The target is a bacterial GIY-YIG domain-containing protein, possibly a single domain of it. The binding site spans several helices, a strand and neighboring loops.

Target sequence: MQNSWFYILKCSDDSFYCGCTSNLENRINEHKLGKFKGYTSARLPVKLVYSQEFSDIIDAISAERQIKKWSRKKKEALINGDFDLLHELAKCKNETASDNK

Starting minibinder, 93 residues: SPDSFTKPDMYFLAIVLRAQLLKKVKSQGKENFELEELIEELYEKMISTFAKISPEESLKKLEKIVKLKKKFIKTNDPKEQEKLLKEMMKVLN

All structures and binding outcomes here are computational predictions, not measurements. Each design is compared with the parent sequence, meaning the best one so far.

## Design 1: F12I

Phe12, in binder helix 1, rests against target Ala63, Gln66, Ile67 and Trp70. What does isoleucine do in its place?

Result: The design is far more likely to bind, by the model, and becomes the parent sequence. Ile12 trades target Trp70 for Ser62, and binder Val16 gains target Phe54. The smaller, branched side chain probably fits this target helix more snugly.

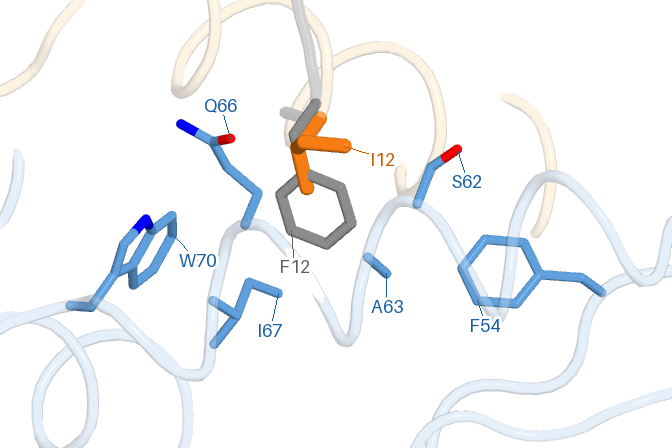
F12I, with the old side chain gray, the new one orange, and target residues including Ala63, Gln66 and Ile67 blue. Here and below, any dashes link polar atoms that lie close in one sampled model; only those that persist from model to model count as bonds in the text.

## Design 2: D3I

Asp3, in the binder's opening loop, hydrogen-bonds to target Ser71, forms a salt bridge with Lys73 and touches Leu89. How does isoleucine compare?

Result: The edit is predicted to impair binding and is dropped. Ile3 lies against target Lys74 and Leu89, but nonpolar contact apparently cannot repay the lost hydrogen bond and charge pair.

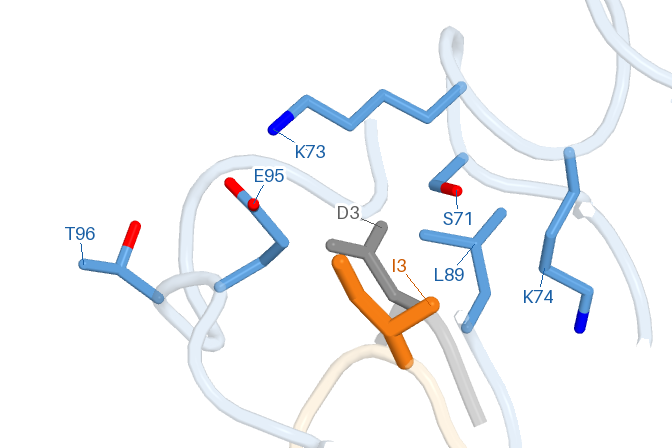
D3I beside target Ser71, Lys73, Lys74 and Leu89.

## Design 3: E63D

Glu63, in binder helix 3, sits against the like-charged target Asp84. What follows from shortening it to aspartate?

Result: The design is far inferior by the score and is set aside. Asp63 touches target His87 and pairs with Lys91, while binder Lys23 loses its salt bridge to target Glu53. The local contacts do not explain so large a drop.

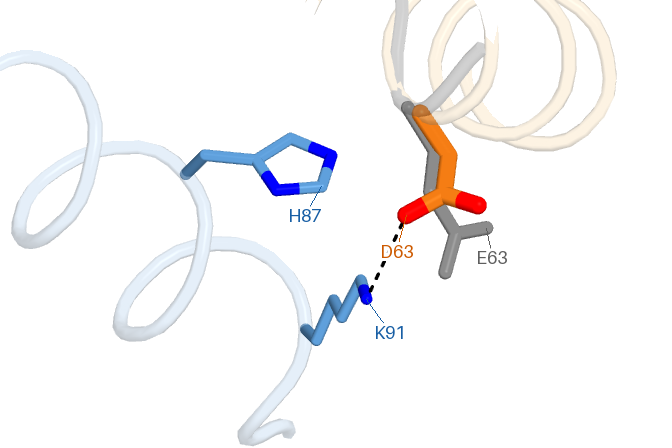
E63D near target His87 and Lys91, with the old binder laid onto the new pose.

## Design 4: L13K

Leu13, in binder helix 1, contacts target Trp70. How does lysine fare there?

Result: The edit is predicted to destabilize the complex greatly and is not kept. The model finds no reliable placement for the binder. Burying a charge beside the aromatic ring is a likely cost.

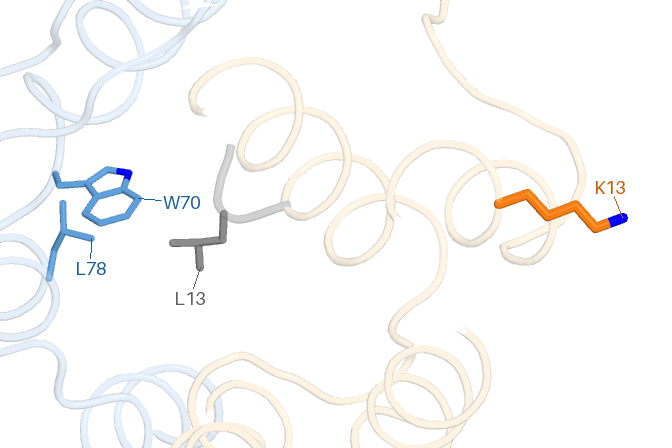
L13K laid onto the earlier pose, with target Trp70 and Leu78.

## Design 5: S4F

Binder loop residue Ser4 hydrogen-bonds to target Lys74 through the backbone. Does phenylalanine make a difference?

Result: The design is about level by the score, so Ser4 stays. Phe4 keeps the bond and adds contact with target Lys93. A backbone interaction presumably depends little on the side chain.

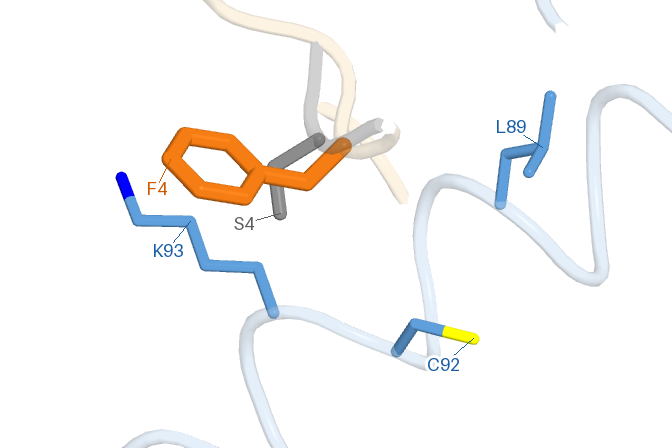
S4F with target Leu89, Cys92 and Lys93.

## Design 6: F5P

Phe5, in the same binder loop, nestles among target Trp70, Lys74, Leu86 and Ala90. What happens with proline?

Result: The design is much less likely to bind, by the model, and is discarded. No dependable pose emerges. Proline removes the aromatic ring and restricts the backbone, and either could be responsible.

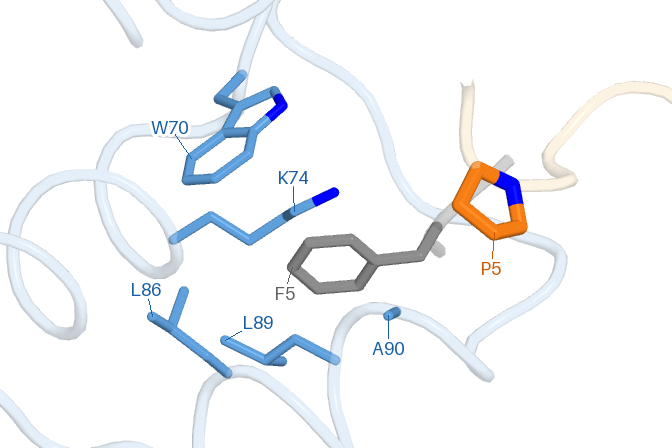
F5P with target Trp70, Lys74, Leu86 and Ala90.

## Design 7: Q20M

Gln20, in binder helix 1, lies against Gln52 of the target strand and hydrogen-bonds to it. What does methionine change?

Result: The edit is predicted to impair binding severely, and Gln20 stays. Met20 touches target Phe83 instead. Since methionine is similar in length, the missing amide is the probable cause.

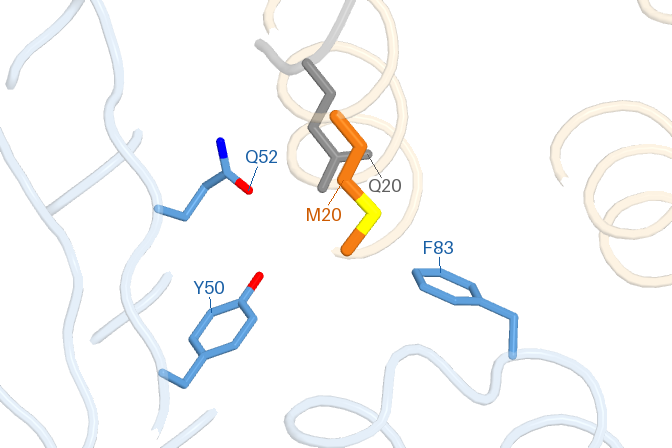
Q20M near target Tyr50, Gln52 and Phe83.

## Design 8: Q20T

How does threonine, short and polar, compare with binder Gln20 as a partner for target Gln52?

Result: It is inferior by the score and is not adopted. Thr20 keeps the hydrogen bond but loses the packing against that residue, suggesting that reach matters along with polarity.

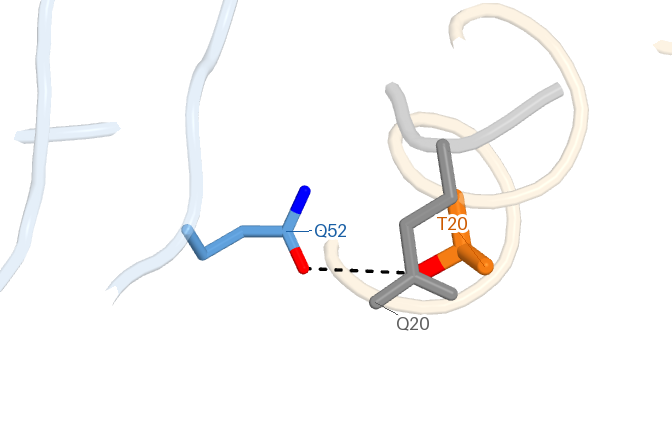
Q20T beside target Gln52.

## Design 9: D3L

What if leucine replaces binder Asp3, the loop residue bonded to target Ser71 and Lys73?

Result: The edit is predicted to destabilize the complex and is dropped. Leu3 only grazes target Lys74 and Leu89. As with isoleucine, the loss of both polar interactions probably accounts for it.

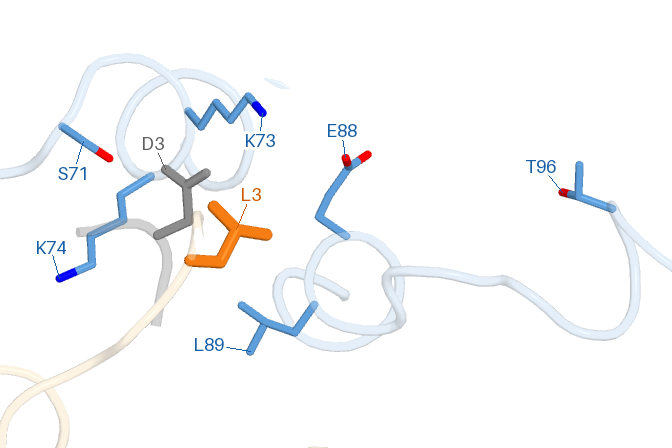
D3L with target Ser71, Lys73, Lys74 and Leu89.

## Design 10: Q20Y

Binder Gln20 hydrogen-bonds to target Gln52. How does tyrosine, with its ring and hydroxyl, perform here?

Result: By the model, the design is far less likely to bind, so the parent sequence stands. Tyr20 merely brushes target Gly81, and binder Val16 loses target Gln52 and Phe54. The rigid ring seems unable to place its hydroxyl where the amide was.

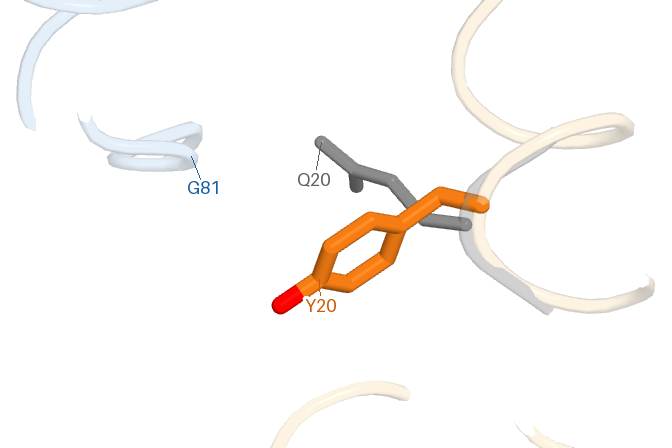
Q20Y near target Gly81, with the old binder laid onto the new pose.

## Design 11: L59K

Leu59, in binder helix 3, touches target Leu86, His87 and Ala90. What is the effect of lysine?

Result: Predicted binding is about unchanged, and Leu59 stays. The binder shifts, bringing Lys59 against target Phe83. Lysine's long hydrocarbon stem may stand in for some of leucine's packing.

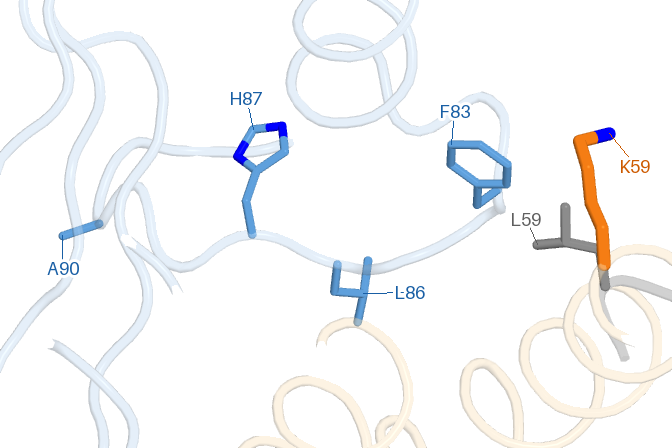
L59K with target Phe83, Leu86, His87 and Ala90.

## Design 12: N93D

Asn93, at the binder's C-terminus, has no consistent contact with the target. Does aspartate's charge matter here?

Result: The design is about as likely to bind, by the model, and is not carried forward. Asp93 also lacks a lasting partner, probably lying too far from the interface.

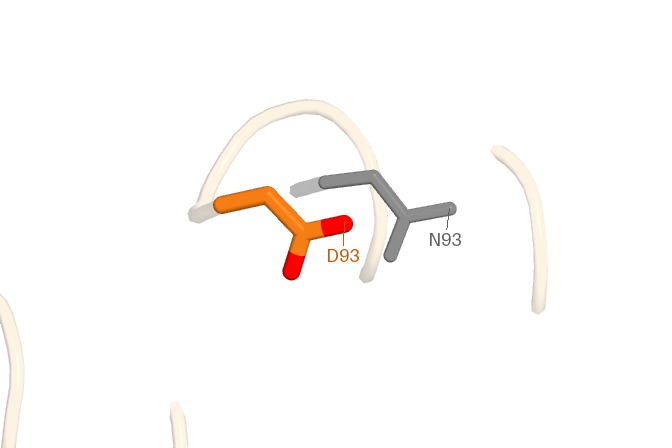
N93D, with no target residue close enough to draw.

## Design 13: V16T

Val16, in binder helix 1, rests on target Gln52 and Phe54. What does the similarly shaped threonine do?

Result: The edit is predicted to destabilize the complex strongly and is rejected. Thr16 keeps target Gln52 but loses Phe54. Swapping a methyl for a hydroxyl likely puts a polar group where it is poorly satisfied.

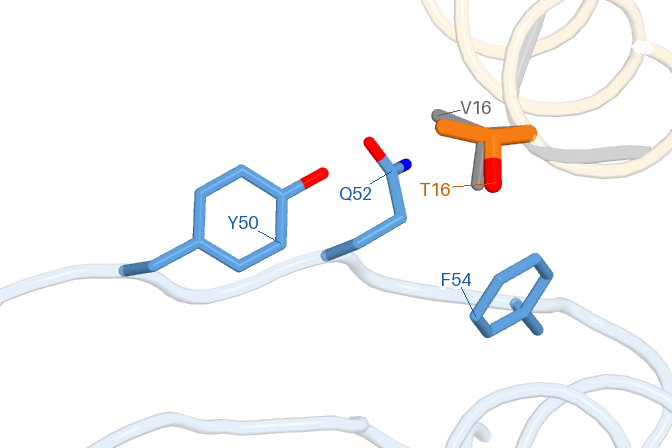
V16T with target Tyr50, Gln52 and Phe54.

## Design 14: D3Q

Binder Asp3 engages target Ser71 and Lys73. How does glutamine, polar but neutral, fare in its place?

Result: The design is inferior by the score, and Asp3 remains. Gln3 makes only glancing contact with target Lys73 and Leu89. Polarity alone seems insufficient, as all three replacements lack aspartate's short, charged side chain.

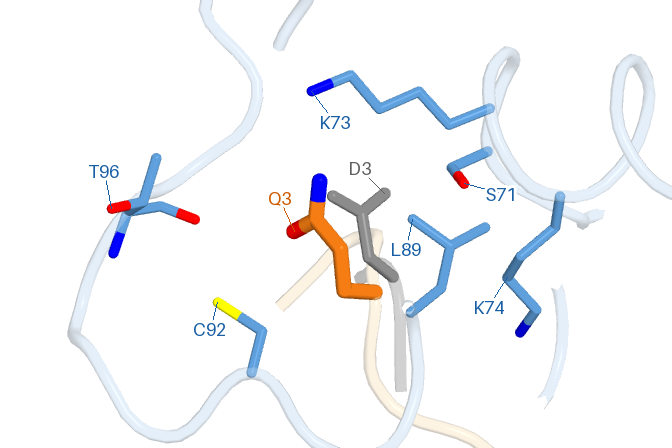
D3Q near target Ser71, Lys73 and Leu89.

## Design 15: P2E

Pro2, in the binder's opening loop, lightly touches target Ser71, Lys74 and Thr96. What comes of glutamate here?

Result: The edit is predicted to leave binding much the same and is not kept. Glu2 makes a backbone hydrogen bond to target Ser71, so its side chain appears to add little.

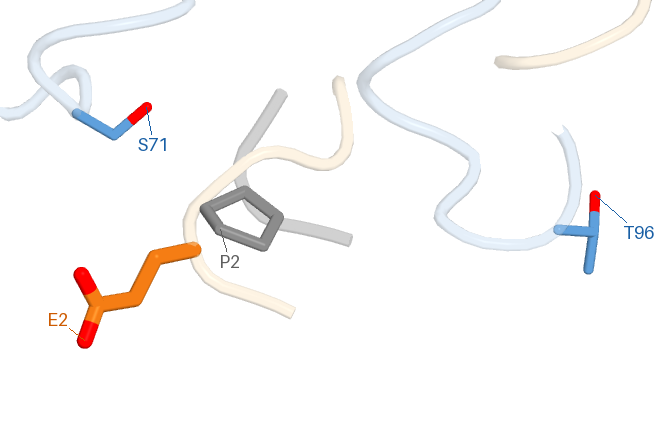
P2E with target Ser71 and Thr96.

## Design 16: E63I

Binder Glu63 lies against target Asp84, acid beside acid. What happens when it becomes isoleucine?

Result: The edit is predicted to improve binding and joins F12I in the parent sequence. Ile63 contacts target Phe83, Asp84 and His87, while binder Phe5, Leu13 and Leu59 also gain target Phe83, though some other contacts are lost. Relief of repulsion and added nonpolar packing probably both help, whereas aspartate keeps the negative charge.

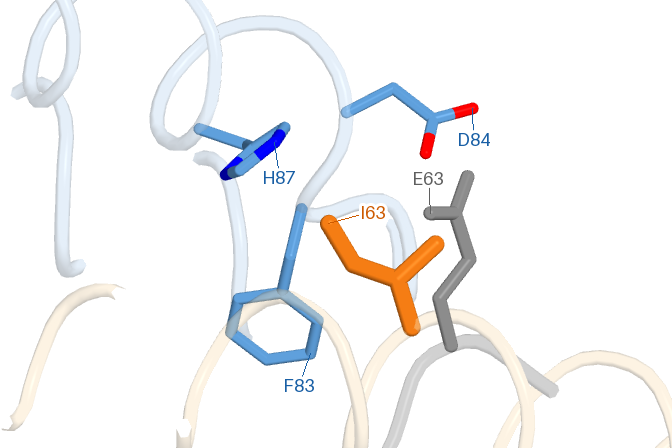
E63I with target Phe83, Asp84 and His87.

## Design 17: L13Y

Binder Leu13 now touches both Trp70 and Phe83 of the target. How does tyrosine suit these aromatic neighbors?

Result: The design is less likely to bind, by the model, so Leu13 stays. Tyr13 keeps target Trp70 but trades Phe83 for Leu86, and binder Phe5 loses both target rings. Taken with L13K, this suggests a space suited to a medium-sized, wholly nonpolar side chain.

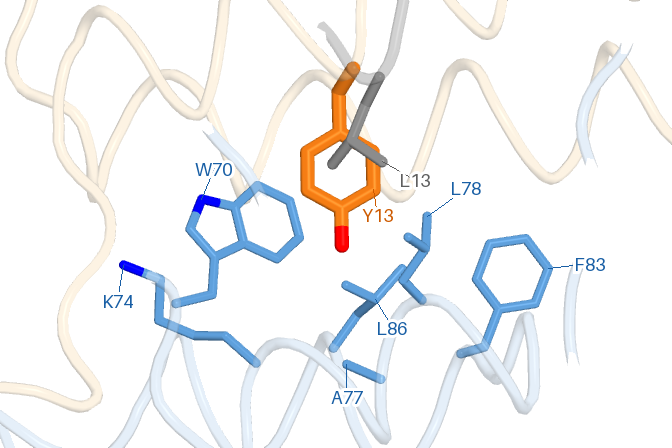
L13Y among target Trp70, Phe83 and Leu86.

## Design 18: E56D

Glu56, in binder helix 3, just reaches target His87. Does the shorter aspartate alter anything?

Result: The two are roughly equal by the score, and the parent sequence is retained. Asp56 makes the same faint contact, so length probably matters little at this edge.

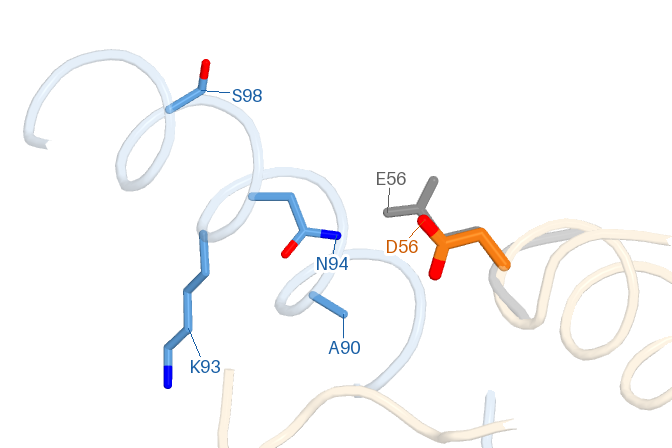
E56D near target Ala90, Lys93, Asn94 and Ser98.

## Design 19: D9A

Asp9, in binder helix 1, hydrogen-bonds to target Gln66 and Trp70 and forms a salt bridge with Lys74. What does helix-favoring alanine do there?

Result: The edit is predicted to impair binding greatly and is dropped. The model cannot place the binder with confidence. A methyl group can make none of those bonds, which likely anchor the helix.

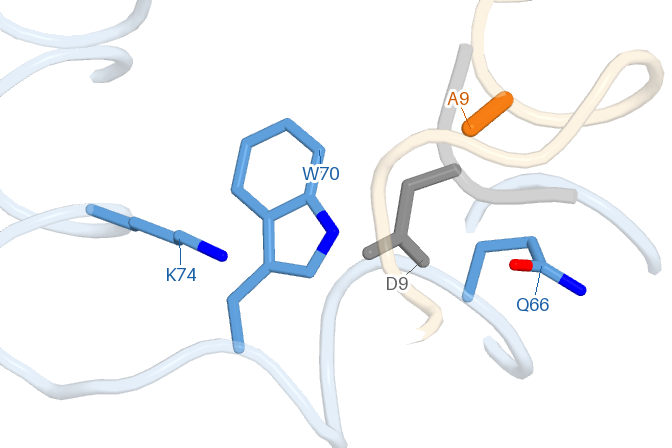
D9A with target Gln66, Trp70 and Lys74.

## What this target wants from a binder

The best design overall is F12I+E63I, far superior to the start by the score, with a confidently predicted interface.

Final sequence: SPDSFTKPDMYILAIVLRAQLLKKVKSQGKENFELEELIEELYEKMISTFAKISPEESLKKLIKIVKLKKKFIKTNDPKEQEKLLKEMMKVLN

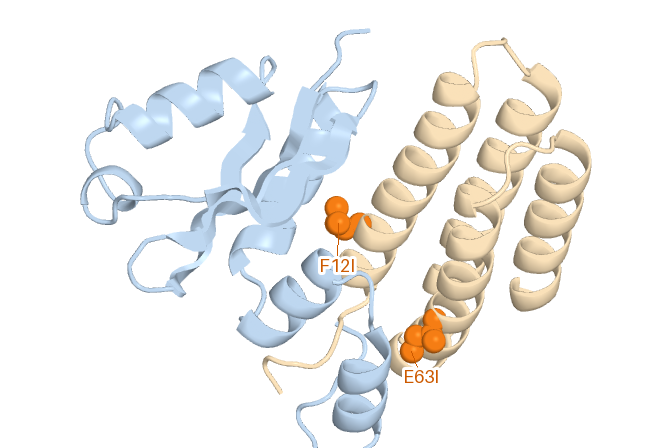
The final complex, with the target pale blue, the binder pale orange and the side chains from F12I+E63I as orange spheres.

The predictions favor a nonpolar center. Binder Phe5 and Leu13 cover target Trp70 and Phe83, binder Ile12 meets the target helix around Ala63, and binder Val16 lies on the target strand. On helix 3, binder position 63 does better with isoleucine than with an acid, beside target Phe83 and Asp84.

Around that center, they favor closely matched polar partners on the binder: Asp3 for target Ser71 and Lys73, Asp9 for target Gln66, Trp70 and Lys74, and the long amide of Gln20 for target Gln52.

In the binder, the predictions argue against removing either of those aspartates, replacing Gln20, or placing proline at 5, phenylalanine at 12, lysine or tyrosine at 13, or threonine at 16. Binder positions 2, 4, 56, 59 and 93 each tolerate the one edit tried, with no clear predicted gain.